The target is ribosomal large subunit pseudouridine synthase D from Enterobacteriaceae.

Target sequence: MAQRVQLTATISENQLGQRLDQALAEMFPDYSRSRIKEWILNQRVLVNGQLCDKPKEKVLGGEQVAIDAEIDEEIRFEAQDIPLDIVYEDDDILVINKPRDLVCASGRR

Starting antibody Fv, numbered sequentially along each chain: VH: QVQLVQSGAEVKKPGASVKVSCKASGYTFTTDYIVWVRQAPGQGLEWMGDLSAGFNATFYSENFKGRVTMTRDTSTSTVYMELSSLRSEDTAVYYCARYEFTDRPFDHWGQGTLVTVSS VL: DIQMTQSPSSLSASVGDRVTITCQASQDVSNYLSWYQQKPGKAPKLLIYYADRLADGVPSRFSGSGSGQDYTLTISSLQPEDFATYYCLQTYSTPWTFGQGTKLEIK

The predicted pose of the binder on its target:
Amino acid sequence: MAQRVQLTATISENQLGQRLDQALAEMFPDYSRSRIKEWILNQRVLVNGQLCDKPKEKVLGGEQVAIDAEIDEEIRFEAQDIPLDIVYEDDDILVINKPRDLVCASGRR
Amino acid sequence: QVQLVQSGAEVKKPGASVKVSCKASGYTFTTDYIVWVRQAPGQGLEWMGDLSAGFNATFYSENFKGRVTMTRDTSTSTVYMELSSLRSEDTAVYYCARYEFTDRPFDHWGQGTLVTVSS
Amino acid sequence: DIQMTQSPSSLSASVGDRVTITCQASQDVSNYLSWYQQKPGKAPKLLIYYADRLADGVPSRFSGSGSGQDYTLTISSLQPEDFATYYCLQTYSTPWTFGQGTKLEIK
Repeated sequence: MAQRVQLTATISENQLGQRLDQALAEMFPDYSRSRIKEWILNQRVLVNGQLCDKPKEKVLGGEQVAIDAEIDEEIRFEAQDIPLDIVYEDDDILVINKPRDLVCASGRR
Repeated sequence: QVQLVQSGAEVKKPGASVKVSCKASGYTFTTDYIVWVRQAPGQGLEWMGDLSAGFNATFYSENFKGRVTMTRDTSTSTVYMELSSLRSEDTAVYYCARYEFTDRPFDHWGQGTLVTVSS
Repeated sequence: DIQMTQSPSSLSASVGDRVTITCQASQDVSNYLSWYQQKPGKAPKLLIYYADRLADGVPSRFSGSGSGQDYTLTISSLQPEDFATYYCLQTYSTPWTFGQGTKLEIK
């Protein structure tokens, strides 16, 4: 089971000259830069409607970005073992969602 | 006006494959997803997966993992769903539908394609 | 997998009645919840998306509500053309899953 992550954003003019992976990590702080870089490399990211697979591509500001990716439920388990991360759960699955929930959904015992 | 037109009904033997087409018109093919949903006789609806031309990506239900392949032909605005190693429990009406990004509603549906698997 | 449980499985109601159908998810689906109407021999039709947004061309007697794990479809004044089976769908986690359906019969 995997959470489907579909995100959109407009790159800020304040981010002119940043790498794409850095710009997106700042815009979507719930996801690590490493994860965002992986999504870019795996062609899960559109910039102005075009696939981008270059995390170091410099942004200009104003680009429309779309991301369509999956987060494996088992990754939540590793984040829980490192208490600096977004939770959840017990012997169950955990879901990272958008900023509205720092708590992942839990299953039953 | 958005339209999704599917290929006609098929009868298959167990172990065969079926390939159902879904031709889209009336919208930009590259900005939307085509999703596949099936319904066995007298039963509910089951999501099989979806495909987007823009993302060049597919997402498959694990219930069909290894048996379902979704492809597209952008020159004809057509998406295909192929289901292999057919079993009698694969007898169903197969629907394609469209959804737009983010909220993921299936807002336009094809007419359905009956696939019958019988020995 | 997220299980979607609809209640009731079937019901009969009269024209003009207020009808409520519920959908309970086995875990939080964060409003990625839509409702569909299906008449015999036809493809499903979208009614409500993102929990409470009415789809284009759908009569205003249909409304959606809820959050988290608990969602509701309401028909405020039932019409004869509302005889159908109703499904909820979660699109939060794959596999995306439908409820088992609610068959609405009009008396």

Every structure and binding outcome described here is computed, not measured.

## Mutant 1

Relative to the starting design, the first parent, heavy-chain Thr102Gln lowers predicted affinity for the target. This CDR-H3 threonine only grazes target Gln6 and Thr8, yet the glutamine mutant cannot be placed reliably on the target. Such faint contacts do not explain the loss. Threonine stays.

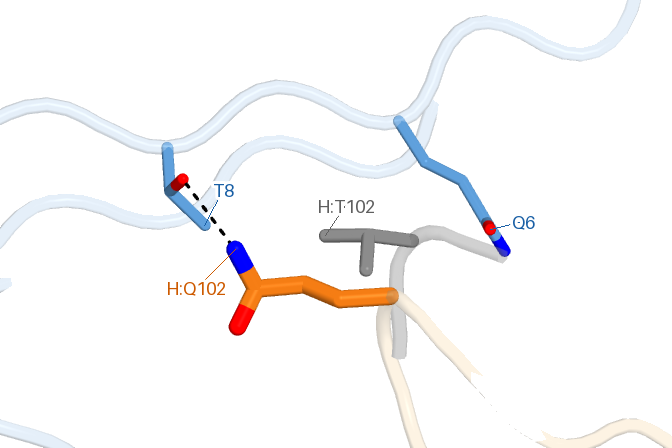
Heavy-chain Thr102Gln, with the old side chain in gray, the new one in orange, and target Gln6 and Thr8 in blue. Only one of the repeated predictions is pictured each time, with dashes for its possible hydrogen bonds; some don't hold up in repeat predictions, and the text doesn't count them.

## Mutant 2

Heavy-chain Tyr99Arg is a large predicted setback. In the parent, this CDR-H3 tyrosine hydrogen-bonds to target Arg4 and Gln6; the mutant has no dependable pose. Arginine removes the ring and its hydroxyl, and probably brings an unfavorable positive charge close to target Arg4. The change is dropped.

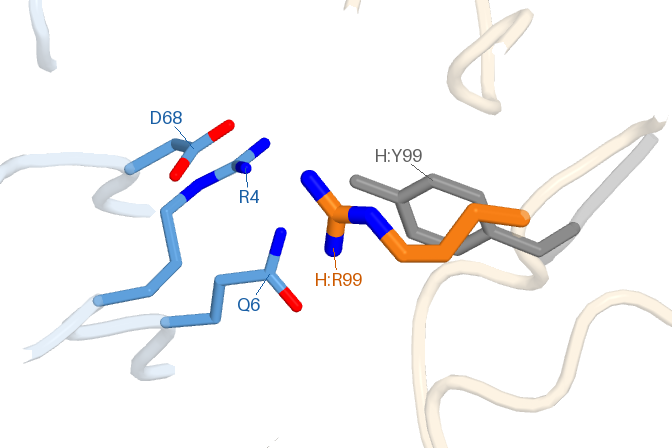
Heavy-chain Tyr99Arg laid onto the parent's pose, with target Arg4, Gln6 and Asp68.

## Mutant 3

The mutant combining heavy-chain Phe55Leu and Phe59Tyr is predicted to be a far worse binder than the parent. Both positions lie in CDR-H2. Phe55 covers target Arg44, Val45, Leu46, Ala66, Ile67 and Asp68, while Phe59 rests against target Arg4, Asp68 and Glu70. The mutant's placement is uncertain. Leucine may be too small for the largely hydrophobic patch under Phe55, but this pair cannot separate the two effects. Neither change is kept.

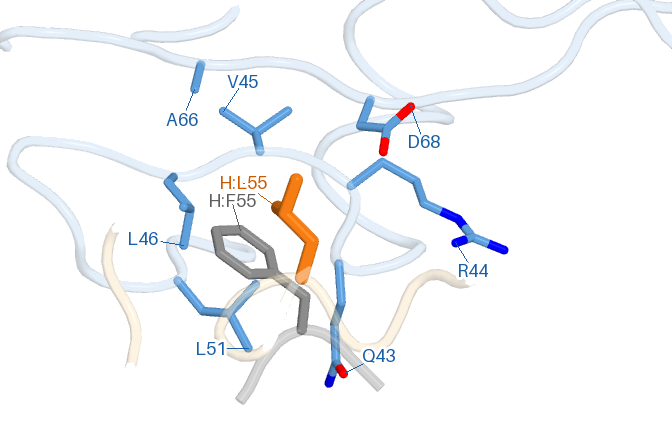
Heavy-chain Phe55Leu among target Gln43, Arg44, Val45, Leu46, Leu51, Ala66 and Asp68.

## Mutant 4

For heavy-chain Phe101Met, predicted binding is much higher. The CDR-H3 phenylalanine lies against target Gln6, Leu7, Thr8 and Ala66, and methionine keeps Gln6 and Ala66. Elsewhere, heavy-chain Asn56 now meets target Leu51, and light-chain Ile2 meets target Met1. A flexible side chain may fit these target strands better than a rigid ring, letting the rest of the antibody settle. This mutant becomes the parent.

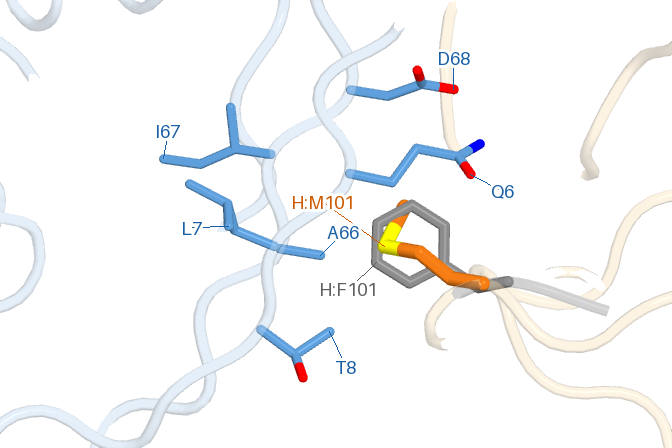
Heavy-chain Phe101Met with target Gln6, Leu7, Thr8, Ala66, Ile67 and Asp68.

## Mutant 5

Heavy-chain Phe59Asn renders the antibody a far weaker binder in the prediction. The phenyl ring lies against target Arg4, Asp68 and Glu70, and with asparagine no trustworthy pose emerges. Although those neighbors are charged, a small polar amide apparently cannot replace the ring's broad surface. The parent stands.

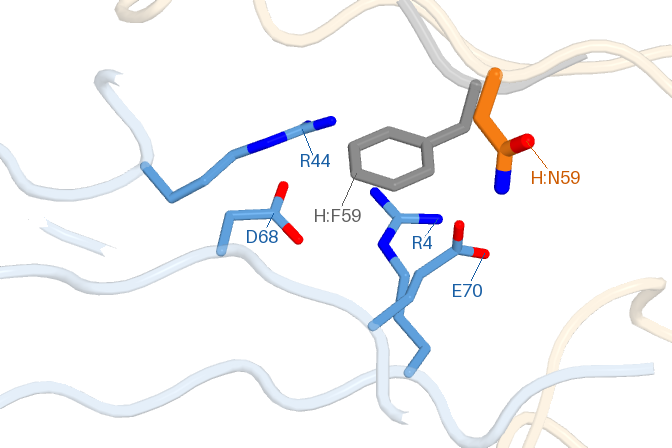
Heavy-chain Phe59Asn laid onto the parent's pose, with target Arg4, Arg44, Asp68 and Glu70.

## Mutant 6

With the parent as the baseline, heavy-chain Arg104Thr plus light-chain Gln27Gly lowers computed affinity. Arg104 in CDR-H3 hydrogen-bonds to the backbone of target Arg4 and to target Gln6, which it also lies against. Gln27 in CDR-L1 touches target Met1. Neither replacement holds a steady contact, although light-chain Ser93 gains a hydrogen bond to the backbone of target Ala2. Either shortened side chain could account for the loss, and both changes are dropped.

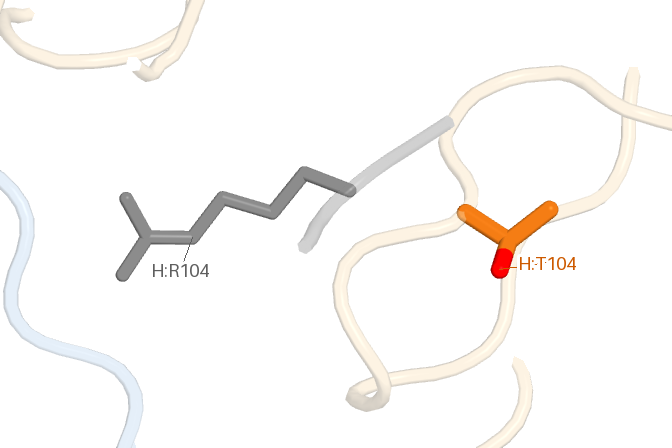
Heavy-chain Arg104Thr, with the parent laid onto the new pose and no target residue near enough to draw.

## Mutant 7

Heavy-chain Phe59Met amounts to a large setback in predicted binding. The parent's ring contacts target Arg4, Asp68 and Glu70, whereas the mutant cannot be positioned with confidence. Taken with the asparagine result, this suggests that the site needs a flat aromatic ring and that hydrophobicity alone is insufficient. The change is discarded.

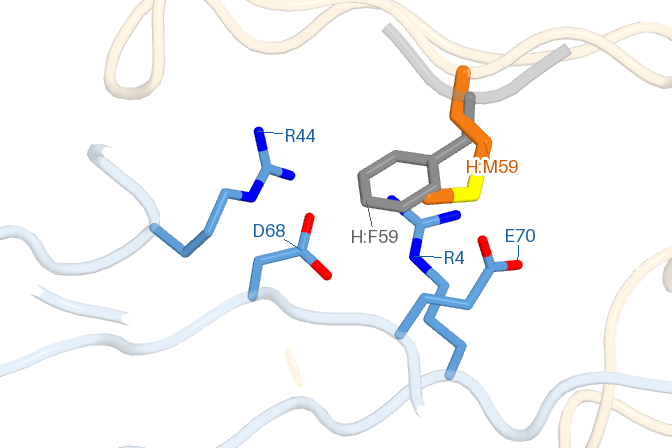
Heavy-chain Phe59Met beside target Arg4, Arg44, Asp68 and Glu70.

## Mutant 8

The heavy-chain Tyr99Trp mutant is modelled as a far worse binder than the parent. Tryptophan is still aromatic, but it is bulkier and lacks the hydroxyl suited to hydrogen bonding with target Arg4 and Gln6. No reliable pose results. Since arginine also fares badly, tyrosine's particular size and bonding geometry probably matter. Tyrosine stays.

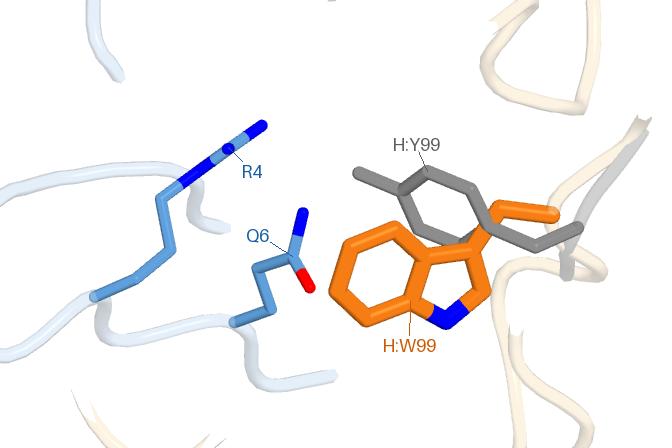
Heavy-chain Tyr99Trp laid onto the parent's pose, with target Arg4 and Gln6.

## Mutant 9

For heavy-chain Tyr33Lys, expected binding is much lower. The CDR-H1 tyrosine leans on target Asp68 and hydrogen-bonds to it. Lysine forms a salt bridge with Asp68 and a hydrogen bond to target Gln6, but sits near the positive target Arg4. Heavy-chain Asp50 also ends up near a like charge, target Asp68. Heavy-chain Tyr99 loses its bond to target Arg4, and heavy-chain Met101 leaves target Ala66. Repulsion and lost contacts seem to outweigh the new salt bridge. The parent is retained.

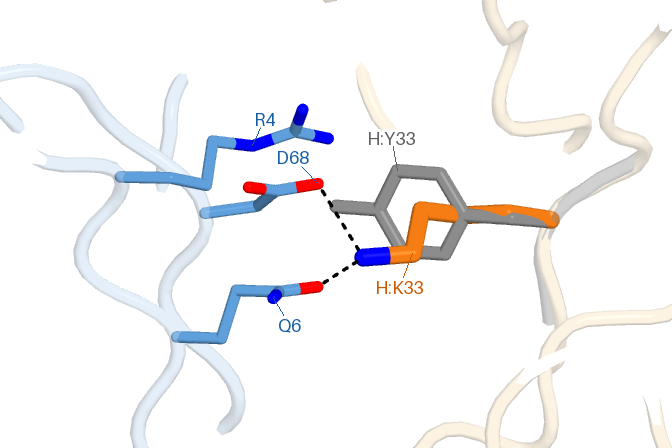
Heavy-chain Tyr33Lys with target Arg4, Gln6 and Asp68, the parent laid onto the new pose.

## Mutant 10

Heavy-chain Ala57Arg is predicted to make the antibody bind less strongly. The CDR-H2 alanine just brushes target Arg44. Arginine makes a salt bridge with target Glu70 and a hydrogen bond to the backbone of target Asp68, but presses against the like-charged Arg44. The pose shifts: heavy-chain Asn56 loses target Gln43 and Leu51, and heavy-chain Phe59 comes off target Asp68. The added bonds apparently do not repay this disruption, and alanine stays.

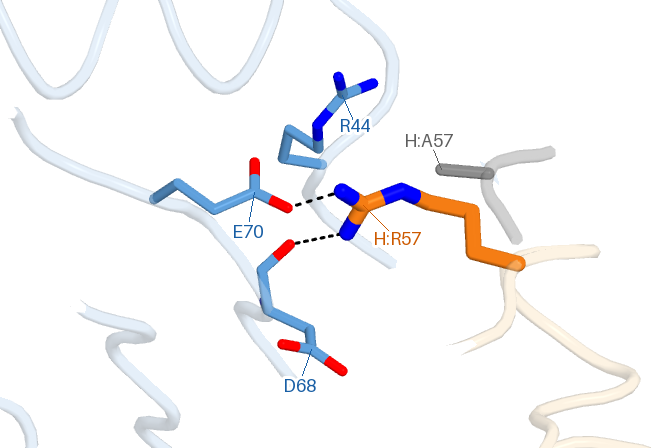
Heavy-chain Ala57Arg with target Arg44, Asp68 and Glu70.

## Mutant 11

Compared with the parent, heavy-chain Arg104Gln lowers predicted affinity. Arginine's hydrogen bonds to target Gln6 and the target Arg4 backbone disappear, and glutamine finds no lasting contact. Heavy-chain Tyr99 and Thr102 gain packing against target Gln6 and Thr8 respectively, but Tyr99 loses its bond to target Arg4, and heavy-chain Asn56 loses target Gln43 and Leu51. Like threonine, glutamine probably lacks the necessary reach. Arginine is retained.

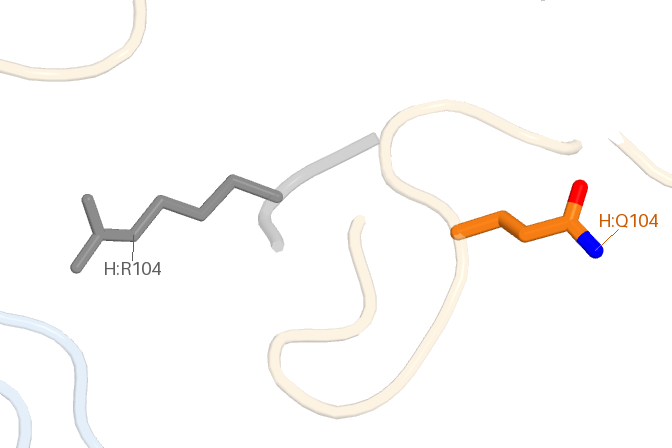
Heavy-chain Arg104Gln, with the parent laid onto the new pose and no target residue within drawing range.

## Mutant 12

Light-chain Ser93Tyr is a predicted improvement. Serine in CDR-L3 touches only target Met1, while tyrosine spreads across target Met1, Ala2, Gln3 and Glu73. Light-chain Thr94 gains a hydrogen bond to the backbone of target Ala2, though light-chain Gln27 loses Met1. The ring likely helps by covering more of the target's N-terminus. This mutant becomes the parent, carrying heavy-chain Met101 with it.

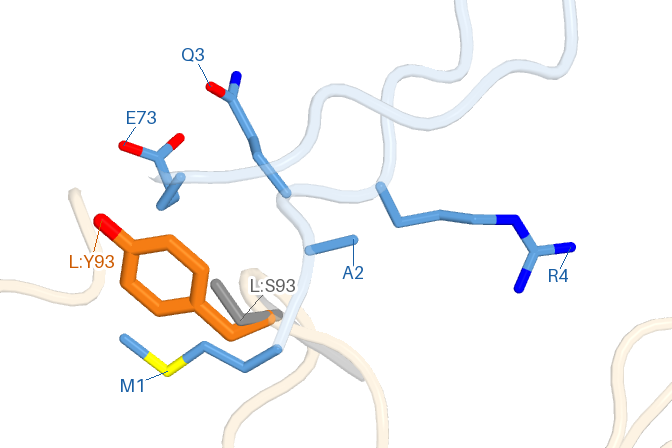
Light-chain Ser93Tyr with target Met1, Ala2, Gln3, Arg4 and Glu73.

## Mutant 13

The light-chain Tyr92His mutant is predicted to be about as good a binder as the parent. Histidine gives up the CDR-L3 tyrosine's hydrogen bond to target Gln3, but still rests against that residue and keeps the backbone-to-backbone hydrogen bond with target Arg4. The bond to Gln3 therefore seems dispensable. The parent is unchanged.

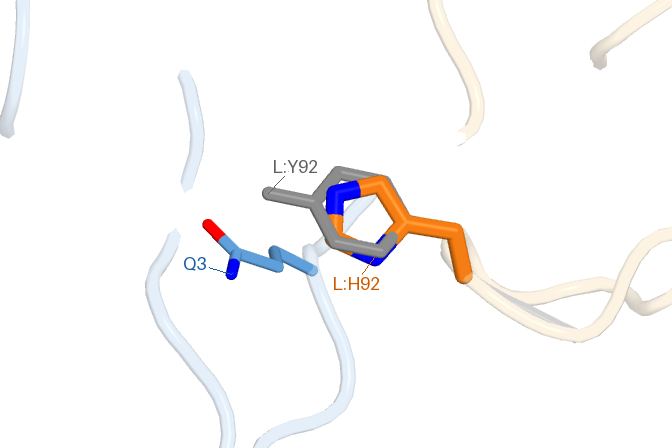
Light-chain Tyr92His next to target Gln3.

## Mutant 14

For light-chain Tyr93Asn, computed binding is much lower. Tyrosine covers target Met1, Ala2, Gln3 and Glu73. Asparagine touches Ala2 and hydrogen-bonds to Glu73, but loses Met1 and Gln3. Together with the serine comparison, this suggests that broad coverage matters more here than a small polar group. Tyrosine stays.

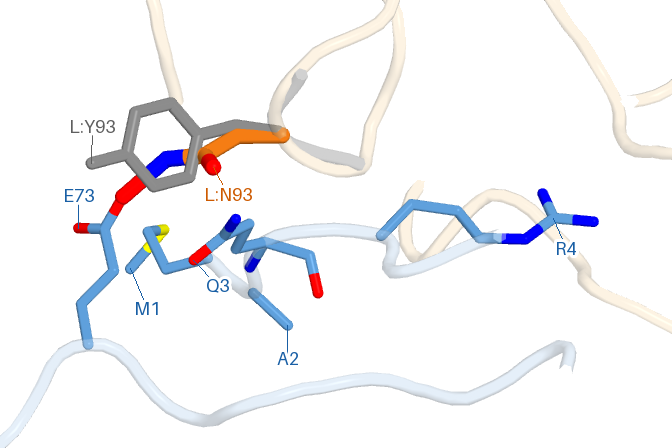
Light-chain Tyr93Asn with target Met1, Ala2, Gln3, Arg4 and Glu73.

## Mutant 15

Heavy-chain Met101Leu with light-chain Tyr92Val leaves predicted binding strength about the same. In this parent, Met101 contacts target Gln6, Thr8, Ala66 and Asp68; leucine contacts Gln6 and Leu7. Valine loses target Gln3 but preserves the backbone bond to target Arg4. Heavy-chain Arg104 gains a bond to the backbone of target Gln6, while heavy-chain Asn56 loses target Gln43 and Leu51. Both changes appear tolerated, though opposite effects could be cancelling. Neither is carried forward.

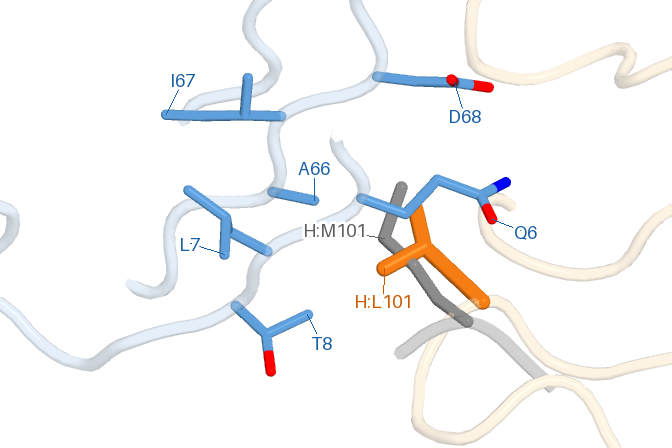
Heavy-chain Met101Leu with target Gln6, Leu7, Thr8, Ala66, Ile67 and Asp68.

## Mutant 16

Against the parent, heavy-chain Tyr33Trp plus light-chain Trp96Tyr sharply lowers predicted affinity. Tyr33 touches and hydrogen-bonds to target Asp68, and Trp96 in CDR-L3 lies against target Arg4. With the rings exchanged, the complex has no convincing arrangement. At least one site seems to need its particular ring, but the pair does not reveal which. Both changes are dropped.

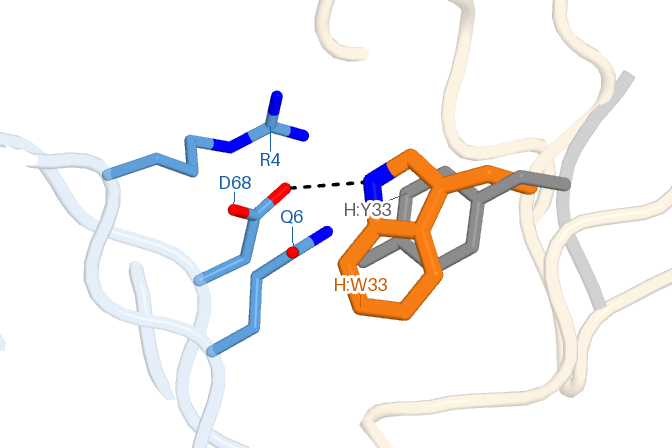
Heavy-chain Tyr33Trp with target Arg4, Gln6 and Asp68.

## Mutant 17

Heavy-chain Phe59Tyr with heavy-chain Thr102Pro is an improvement in modelled binding. Tyrosine keeps the ring's contacts with target Arg4, Asp68 and Glu70, and adds hydrogen bonds to the side chain and backbone of Asp68. Proline, like threonine, only skims target Gln6 and Thr8. The new bonds are a plausible cause, but proline could also stiffen CDR-H3, and neither change is tested alone. The result hints that Phe55Leu is the liability in mutant 3, although the parents differ. Both changes are kept.

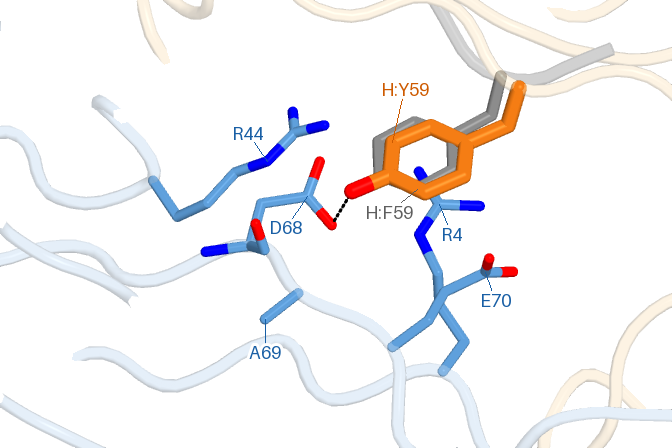
Heavy-chain Phe59Tyr with target Arg4, Arg44, Asp68, Ala69 and Glu70.

## The resulting design and what the target favors

Mutant 17 is the best design overall and is predicted to bind far better than the start. It carries heavy-chain Phe59Tyr, Phe101Met and Thr102Pro, and light-chain Ser93Tyr. Its interface is modelled with confidence.

Final sequence: VH: QVQLVQSGAEVKKPGASVKVSCKASGYTFTTDYIVWVRQAPGQGLEWMGDLSAGFNATYYSENFKGRVTMTRDTSTSTVYMELSSLRSEDTAVYYCARYEMPDRPFDHWGQGTLVTVSS VL: DIQMTQSPSSLSASVGDRVTITCQASQDVSNYLSWYQQKPGKAPKLLIYYADRLADGVPSRFSGSGSGQDYTLTISSLQPEDFATYYCLQTYYTPWTFGQGTKLEIK

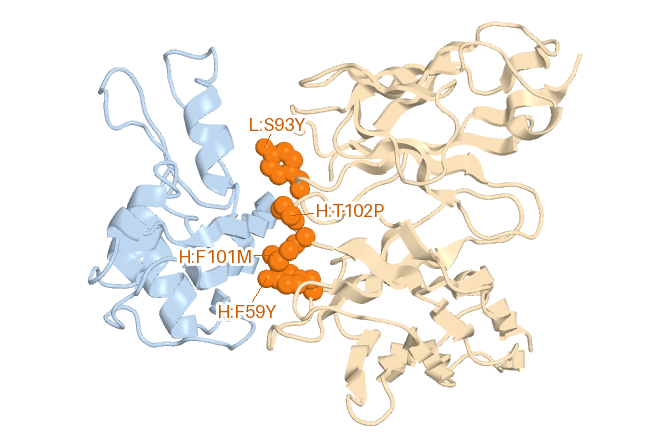
The whole final complex, with the target in pale blue, the antibody in pale orange and side chains that differ from the start as orange spheres.

The predictions favor a binder built around target Arg4, Gln6 and Asp68. On the heavy chain, Asp50 forms a salt bridge with Arg4, while Tyr99 and the long Arg104 hydrogen-bond to Arg4 and Gln6. Heavy-chain Tyr33 and an aromatic ring at 59, tyrosine in the best design, hold Asp68. Heavy-chain Phe55 covers the patch around target Leu46 and Ala66. Heavy-chain position 101 prefers flexible methionine to phenylalanine and may accept leucine.

On the light chain, the predictions favor a large ring at 93 over the target's N-terminus, with Thr94 bonded to target Ala2 and Glu70, and Trp96 against target Arg4. Light-chain position 92 is more permissive, probably because its backbone supplies the important bond.

The predictions disfavor removing the ring at heavy-chain 59 or light-chain 93, replacing heavy-chain Tyr33 or Tyr99, and shortening heavy-chain Arg104. They also disfavor new positive charge beside target Arg4 or Arg44, even when it brings a salt bridge.